Target, a ribosomal-protein-alanine N-acetyltransferase from Eubacteriales: MDQNSTGPEYEIRRMRAEDLPSVSALEKTCFTEPWSDATLRSILESRLDTLWVLLSPCTGTDPDSAADGRIGDASDNAPAPQIIGYLNYREIAGEGELDRVCVLPEYRGQRLGEKLLVVMLEYAKDRGVGDITLEVRAGNEPAKGLYEKYGFRTEGVRKNYYTHPTEDALIMWKHE

Starting design, a 76-residue minibinder: MSSEEEKEKRREKLAKIIIKKIEKFEEKNGDDEDKKFLKKIIKRVKKFGGKRKFFDILHAFPDKYRFLILQLFAQL

Predicted starting complex, target first:
């Protein structure tokens, strides 16, 4: 029934405490300076923060090496959706901040970061938040282009904010 | 009603609250360099707290102090 009429269906939902190990693994894959487990737990519990996770489609598809699909893989673990991305949004003083977003490299190129961004923007709109900011590496043209598509514009620069490599951060704002 | 003036007033009210929390924290915590830096934060929030976006003010400071301010707000 969702036989991929335009591609796999990806679910986005609020992050739960049980997602912490998976999000911690994402951090280590996606970032040179990953957030610690303690930091992620603190953010998940913070009333200022909202987090969503992006899930791979669950197909239950085994390799074609087994007729019943049960050679160790199916009997051990029916495939569960994998957390392949997440987004952290923060609100203070009626302003929003996109604090973190990532999608696993092998899932990029399918506009999945855009899906996460749209969920966040709709959430902020429903809460009456009209001013949202983010920081992005100055050389990250794909991300900058995506944010510009949704009305973010560069309004400041933090010199040498990022490391490995050293790079400026652009401060971008969307105003309603 | 939901005008920029209304947003500015909301920001000013919250700025006063955060100044009080930072001042209480400063009295009990921090070495001399932390206290000096917290005074700079208070000065900026007093000068700009209703007139500029809160994240613009916070982004002027190292992450250590941005995080402290956010934690104090989380207690509201």
């Amino acid at each position: 029934m969702d036989q991929n009429s335009t591609g796999p269906e990806y679910e986005i939902r609020r992050m739960r405490a049980e997602d912490l190990p998976s999000v911690s693994a994402l951090e280590k894959t996606c970032f040179t300076e990953p957030w610690s487990d303690a930091t992620l737990r603190s953010i998940l519990e913070s009333r200022l923060d909202t987090l969503w996770v992006l899930l791979s489609p669950c197909t239950g598809t085994d390799p074609d090496s087994a007729a019943d699909g049960r050679i160790g893989d199916a009997s051990d673990n029916a495939p569960a959706p994998q957390i392949i991305g997440y987004l952290n949004y923060r609100e203070i003083a009626g302003e929003g901040e996109l604090d973190r977003v990532c999608v696993l490299p092998e899932y990029r190129g399918q506009r999945l970061g855009e899906k996460l961004l749209v969920v966040m923007l709709e959430y902020a709109k429903d809460r009456g938040v009209g001013d949202i900011t983010l920081e992005v590496r100055a050389g990250n043209e794909p991300a900058k282009g995506l944010y510009e598509k949704y009305g973010f514009r560069t309004e400041g620069v933090r010199k040498n904010y990022y490391t490995h490599p050293t790079e400026d951060a652009l401060i971008m704002w969307k105003h309603e | 009603m939901s005008s920029e003036e209304e947003k500015e007033k909301r920001r000013e009210k919250l700025a006063k609250i955060i100044i009080k929390k930072i001042e209480k924290f400063e009295e009990k915590n921090g070495d001399d360099e932390d206290k000096k830096f917290l005074k700079k934060i208070i000065k900026r929030v007093k000068k700009f707290g209703g007139k500029r976006k809160f994240f613009d003010i916070l982004h002027a400071f190292p992450d250590k102090y941005r995080f402290l301010i956010l934690q104090l707000f989380a207690q509201l």

The site spans several target strands, which present hydrophobic side chains (Ile92, Ile171, Trp173) among charged ones (Arg90, Glu95, Glu97, Asp131, Glu135, Arg158). Nearby target loops contribute Arg47, Leu48, Ala93 and Tyr161. The binder meets this surface mainly through helices 3 and 4, with some contact from helix 1.

All structures here are models, so every effect on binding is a prediction rather than a measurement. Each step makes substitutions in the reference, the best design so far, and is compared with it.

## Step 1: F61L+R66V

F61L+R66V gives a much poorer predicted binder. In the reference, the binder's loop residue Phe61 only grazes target Arg158, while Arg66 in helix 4 forms salt bridges with target Glu97 and Glu135. Valine cannot form these, but the variant has no reliable docked model, and either substitution could be responsible.

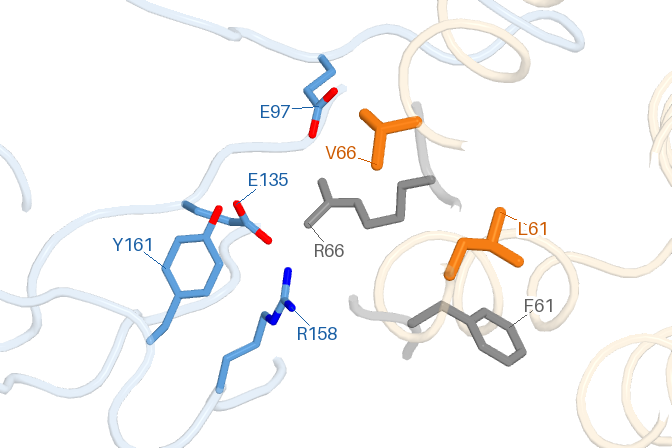
F61L+R66V overlaid on the reference pose near target Glu97, Glu135, Arg158 and Tyr161, with old side chains gray, new ones orange and target residues blue. Here and below, any dashes link polar atoms that lie close in one sampled model; only those that persist from model to model count as bonds in the text.

## Step 2: D56F+F73M

D56F+F73M is predicted to be very harmful. The binder's Asp56, in helix 3, hydrogen-bonds to target Trp173, which phenylalanine's side chain cannot do. Phe73, in helix 4, rests against target Ile92. The variant cannot be placed on the target with confidence, so its new contacts are unknown and neither change can be singled out.

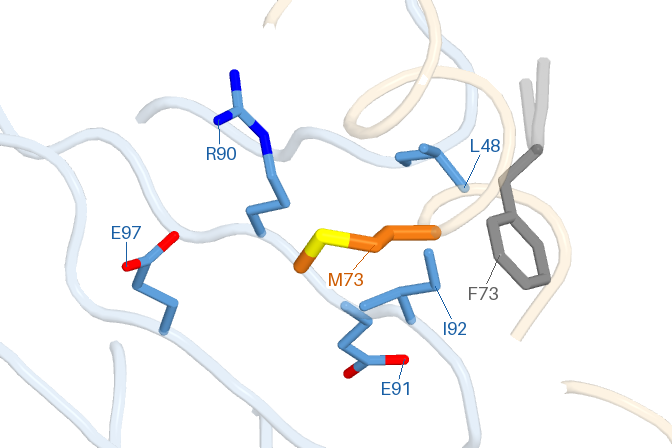
F73M overlaid on the reference pose, with target Leu48, Arg90, Ile92 and Glu97.

## Step 3: R66N

R66N alone makes a poorer predicted binder, with no dependable pose. Asparagine is shorter than arginine and uncharged, so it plausibly fails to engage target Glu97 and Glu135. Removing the like charge near target Arg158 appears not to compensate.

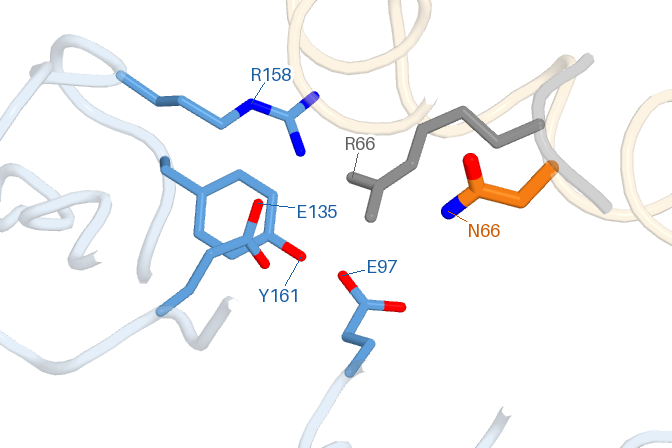
R66N with target Glu97, Glu135, Arg158 and Tyr161.

## Step 4: R11M

R11M is predicted to be harmful and leaves the binding pose uncertain. Arg11, in the binder's helix 1, makes only glancing contact with target Ala93 and Glu95, too little to explain the result. Its positive charge may suit this acidic neighborhood even at a distance. The starting design remains the reference.

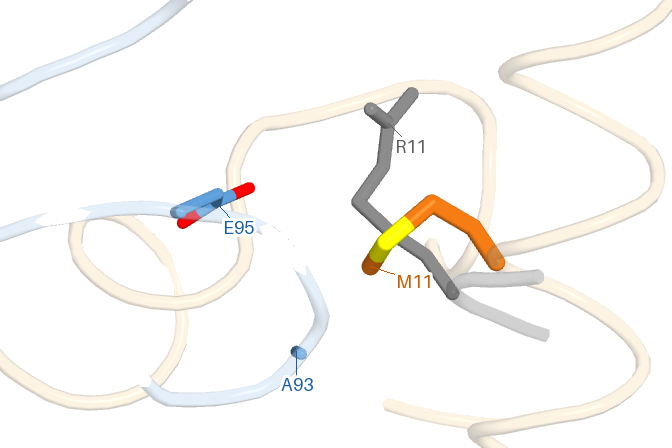
R11M with target Ala93 and Glu95.

## Step 5: L14A

L14A yields a better predicted binder and becomes the reference. This helix 1 position sits against target Ala93 both as leucine and as alanine. At the binder's C-terminal end, Phe73 gains contact with target Leu48 and Leu76 with target Arg47, while Ala74 loses its backbone hydrogen bond to Arg47. The smaller side chain may let the binder settle differently.

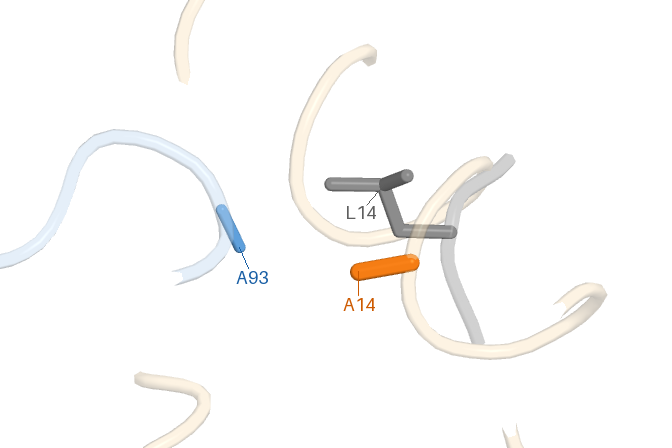
L14A beside target Ala93.

## Step 6: L70V+F73M

L70V+F73M is predicted to be very helpful, and both substitutions are carried forward. In helix 4, Leu70 lies against target Arg90 and Ile92, whereas Val70 keeps only Arg90. Met73 gives up the phenyl ring's packing on target Leu48 and Ile92, but it and Ala74 gain backbone hydrogen bonds to target Arg47. The binder's Phe61 and Asp63 lose their bonds to target Arg158.

Less bulk may let the helix end approach the Arg47 loop, though neither substitution can take the credit alone. F73M also appeared in step 2, so its effect has to be read alongside the changes that accompany it.

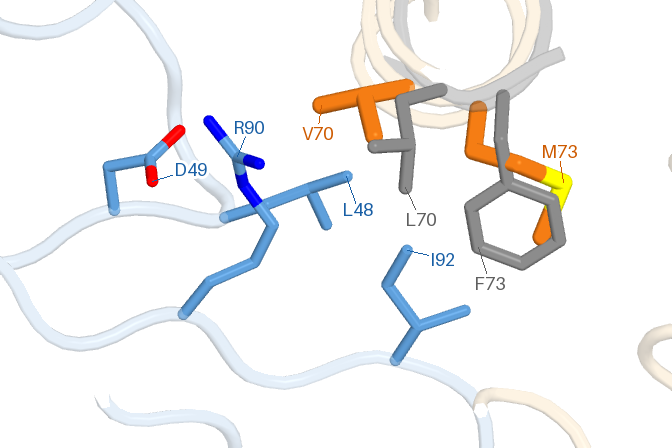
L70V+F73M with target Leu48, Asp49, Arg90 and Ile92.

## Step 7: H59W

With H59W, the design is a poorer predicted binder. His59, in the binder's helix 3, hydrogen-bonds to target Glu97 and nestles against Thr133 and Ile171. Tryptophan keeps Ile171 and a backbone hydrogen bond to target Arg158, and now leans on Arg158 too, but loses Glu97 and Thr133. This partly polar spot seems to suit histidine's compact ring better.

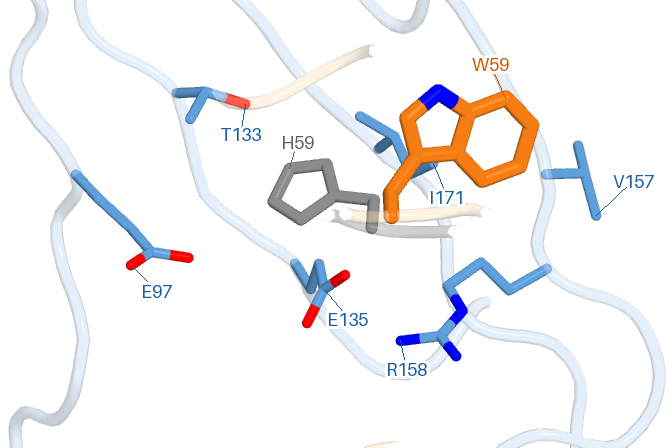
H59W with target Glu97, Thr133, Glu135, Arg158 and Ile171.

## Step 8: R10E+R66Q

R10E+R66Q is predicted to be harmless but no improvement, so the reference stays. In helix 1, Glu10 packs against target Ala93, which Arg10 only brushed. Gln66 loses arginine's salt bridges to target Glu97 and Glu135 and its hydrogen bond to Tyr161. Meanwhile, the binder's His59 gains a hydrogen bond to Glu135, and its Asp63 trades a bond to Tyr161 for a salt bridge with target Arg158.

These shifts may offset the loss. Despite step 3, Arg66 is replaceable in at least this setting.

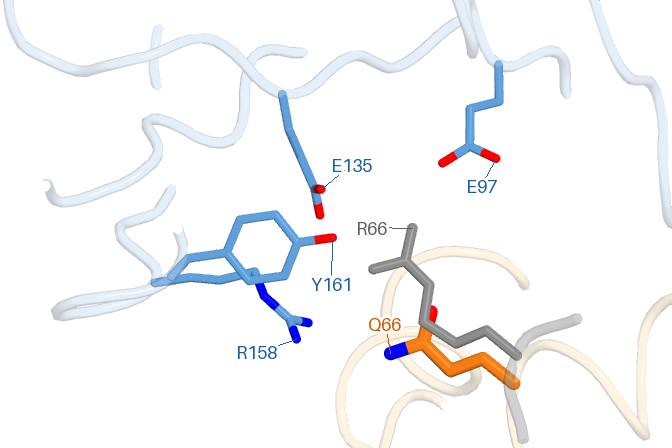
R66Q with target Glu97, Glu135, Arg158 and Tyr161.

## Step 9: L76V

L76V leaves predicted binding about the same and is not kept. The binder's C-terminal Leu76 rests on target Arg47, which the shorter valine scarcely reaches. That packing appears to contribute little.

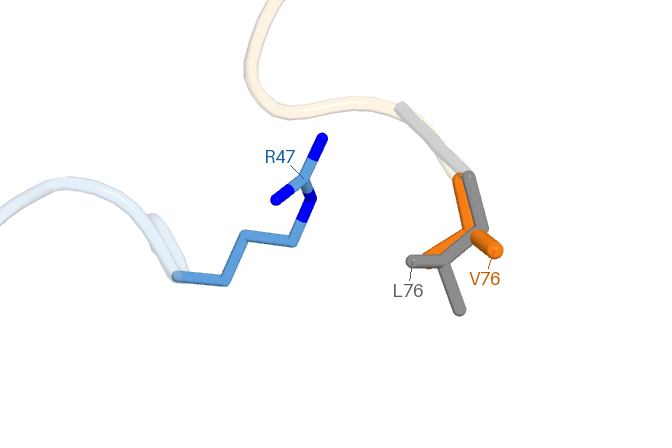
L76V beside target Arg47.

## Step 10: K7R+F54Q

K7R+F54Q produces a far poorer predicted binder with no trustworthy pose. Lys7, in the binder's helix 1, forms a salt bridge with target Asp131, and arginine preserves the charge. Phe54, in helix 3, covers target Ile92 and Ala93, a nonpolar patch that glutamine should suit less well. Chemistry points to F54Q, but the pair does not isolate it.

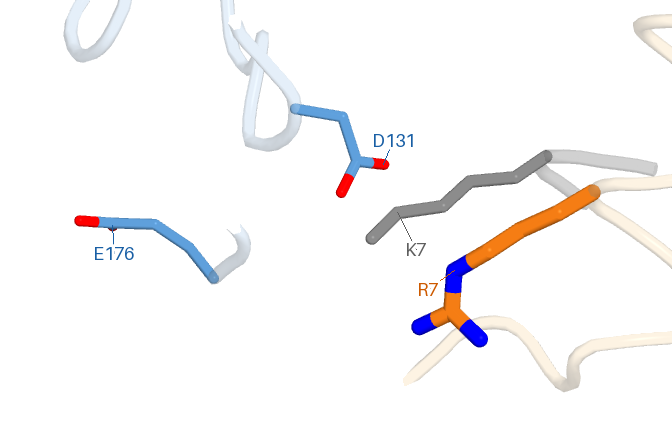
K7R overlaid on the reference pose, with target Asp131 and Glu176.

## Step 11: D63V+A74Q

D63V+A74Q is predicted to be harmful. In helix 4, Val63 replaces aspartate's hydrogen bond to target Tyr161 with simple packing. Gln74 keeps alanine's contacts with target Arg47 and Leu48 and adds a hydrogen bond to Ser46. Elsewhere, the binder's His59 loses target Thr133 and its Arg66 loses Glu97. The new bond may not repay these losses, and either substitution could be the cause.

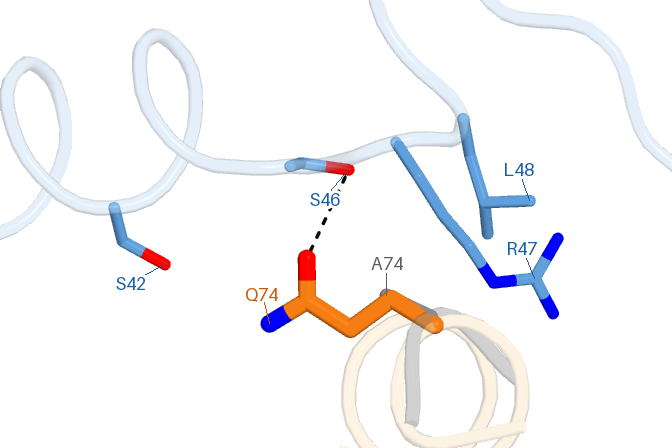
A74Q with target Ser42, Ser46, Arg47 and Leu48.

## Step 12: K53R+L76D

Predicted binding is essentially unchanged by K53R+L76D, and the reference stands. The binder's loop residue Lys53 lies across target Glu95, Asp131, Trp173 and His175. Arginine leaves Asp131 but adds a salt bridge to target Glu155 and a hydrogen bond to His175, while Asp76 has little contact with target Arg47. Extra polar bonds need not bring a net gain, perhaps because water competes for them.

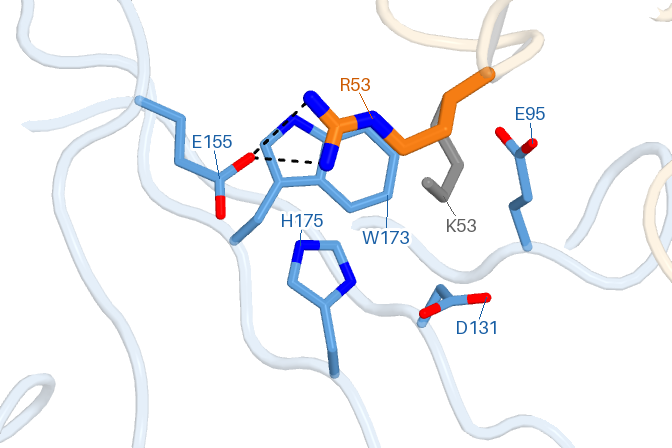
K53R with target Glu95, Asp131, Glu155, Trp173 and His175.

## Step 13: D63Q

D63Q is predicted to be harmless, without displacing the reference. Glutamine preserves the hydrogen bond to target Tyr161, although the binder's Arg66 loses its salt bridge to target Glu97 and packs against Tyr161. Taken with step 11, this suggests that hydrogen bonding matters more than negative charge at position 63.

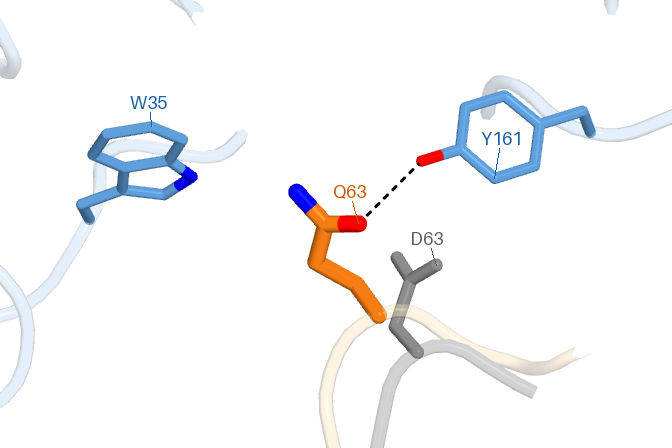
D63Q with target Trp35 and Tyr161.

## Step 14: A74E+Q75Y

A74E+Q75Y is a much poorer predicted binder. The binder's Glu74 hydrogen-bonds to target Ser46 and the backbone of Arg47 while still touching Leu48. In the terminal loop, Gln75 skims Arg47 and Tyr75 finds no lasting contact. The binder's Phe55 also loses target Arg90, and Leu76 loses Arg47. A larger residue at 74 may disturb the fit, but the contacts do not account for so large a drop.

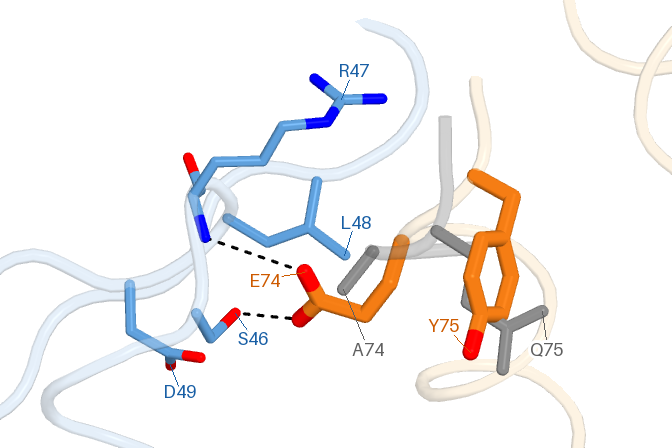
A74E+Q75Y with target Ser46, Arg47, Leu48 and Asp49.

## Step 15: S2L+D56W

S2L+D56W is predicted to be helpful and becomes the reference. Near the binder's N-terminus, Ser2 has no stable contact and Leu2 just reaches target Gly128, but neighboring Met1 now packs against target Lys125, Gly128 and Val129. Trp56 gives up aspartate's hydrogen bond to target Trp173 and hardly touches it, and the binder's His59 loses its bond to target Glu97.

The new N-terminal packing is a plausible source of the gain, although the two substitutions are not separated.

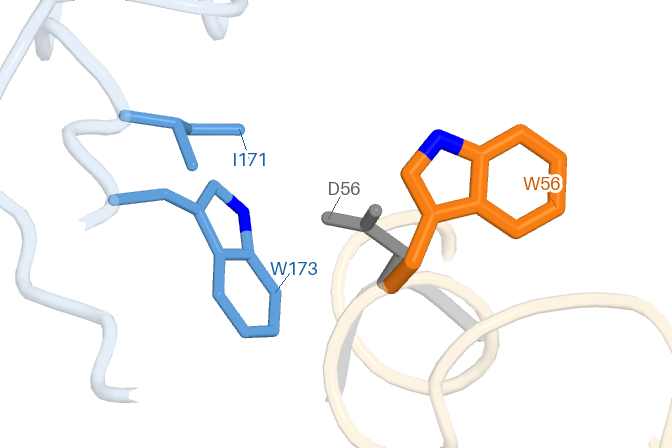
D56W with target Ile171 and Trp173.

## Step 16: G49K+K53P

G49K+K53P is predicted to be neutral and is not retained. Binder loop position 49 makes no sustained target contact as glycine or lysine. Pro53 keeps only target Trp173 from lysine's broad footprint, while the binder's Arg11 gains salt bridges to target Glu95 and Asp131. Arg11 may be taking over along this acidic edge.

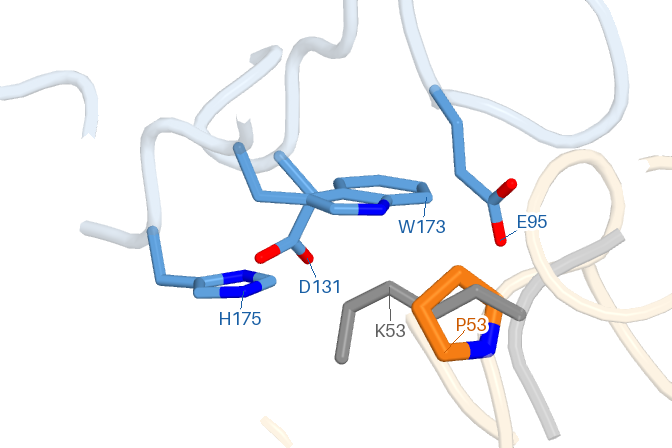
K53P with target Glu95, Asp131, Trp173 and His175.

## Step 17: R11L+A74D

R11L+A74D makes a far poorer predicted binder, whose placement is uncertain. Leucine removes the binder's positive charge near target Glu95, and aspartate puts a charge where alanine touches target Leu48. The result echoes earlier losses involving each position, but the blame cannot be divided.

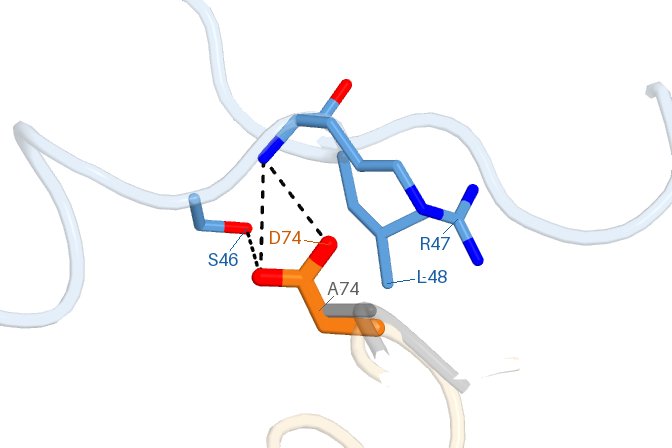
A74D with target Ser46, Arg47 and Leu48.

## Step 18: W56D+H59L

W56D+H59L is predicted to be very harmful. The binder's Asp56 recovers its hydrogen bond and packing with target Trp173. Leu59 keeps only target Ile171, losing histidine's contacts with Thr133 and Trp173 and the backbone hydrogen bond to Arg158. The binder's Phe61 also loses its backbone bond to Arg158. Since earlier references carry Asp56, H59L is the likelier cause, though the reversion may contribute.

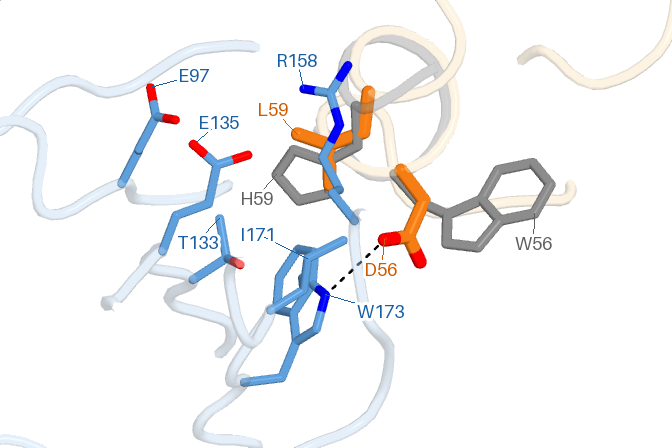
W56D+H59L with target Glu97, Thr133, Glu135, Arg158, Ile171 and Trp173.

## The resulting design

The best design is the reference from step 15, carrying S2L+L14A+D56W+L70V+F73M. It is a far better predicted binder than the start, and its interface is modeled with confidence.

Final sequence: MLSEEEKEKRREKAAKIIIKKIEKFEEKNGDDEDKKFLKKIIKRVKKFGGKRKFFWILHAFPDKYRFLIVQLMAQL

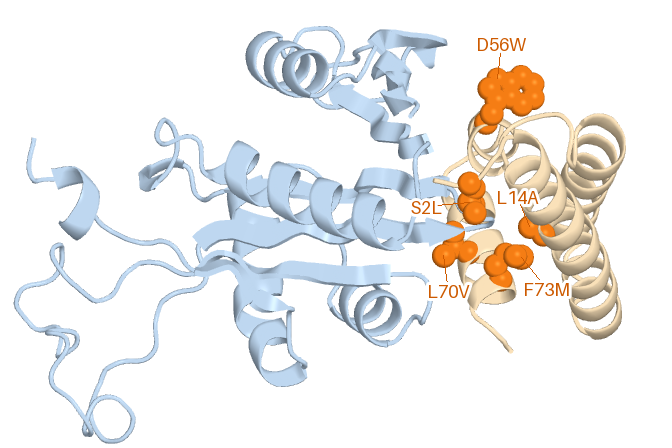
The whole final complex, with the target pale blue, the binder pale orange and side chains that differ from the start as orange spheres.

## What this target wants

The predictions favor a binder with an aromatic center in helix 3. Phe54 covers target Ile92 and Ala93, Phe55 reaches from Ile92 to Trp173, and both make backbone hydrogen bonds to Glu95. Their importance is inferred mainly from contacts, since Phe55 is never varied and Phe54 only in a pair. Binder position 59 favors histidine, a compact polar ring against target Thr133 and Ile171.

Around this center, the models favor positive charge at binder positions 7 and 11, near target Asp131 and Glu95, and a hydrogen-bonding side chain at 63 for target Tyr161. Arg66 complements target Glu97 and Glu135, though glutamine is tolerated in one pairing. Modest bulk is favored elsewhere: Ala14 against target Ala93, and Val70 with Met73 and Ala74 where helix 4 meets target Arg90 and the Arg47 loop. Leu2 and Trp56 are favored as a pair, and binder positions 53 and 76 are permissive.

The predictions argue against hydrophobic replacements for the binder's Arg11 or His59, and against asparagine at 66. Larger polar or acidic residues at 74 are also suspect, although each is tried only alongside another substitution.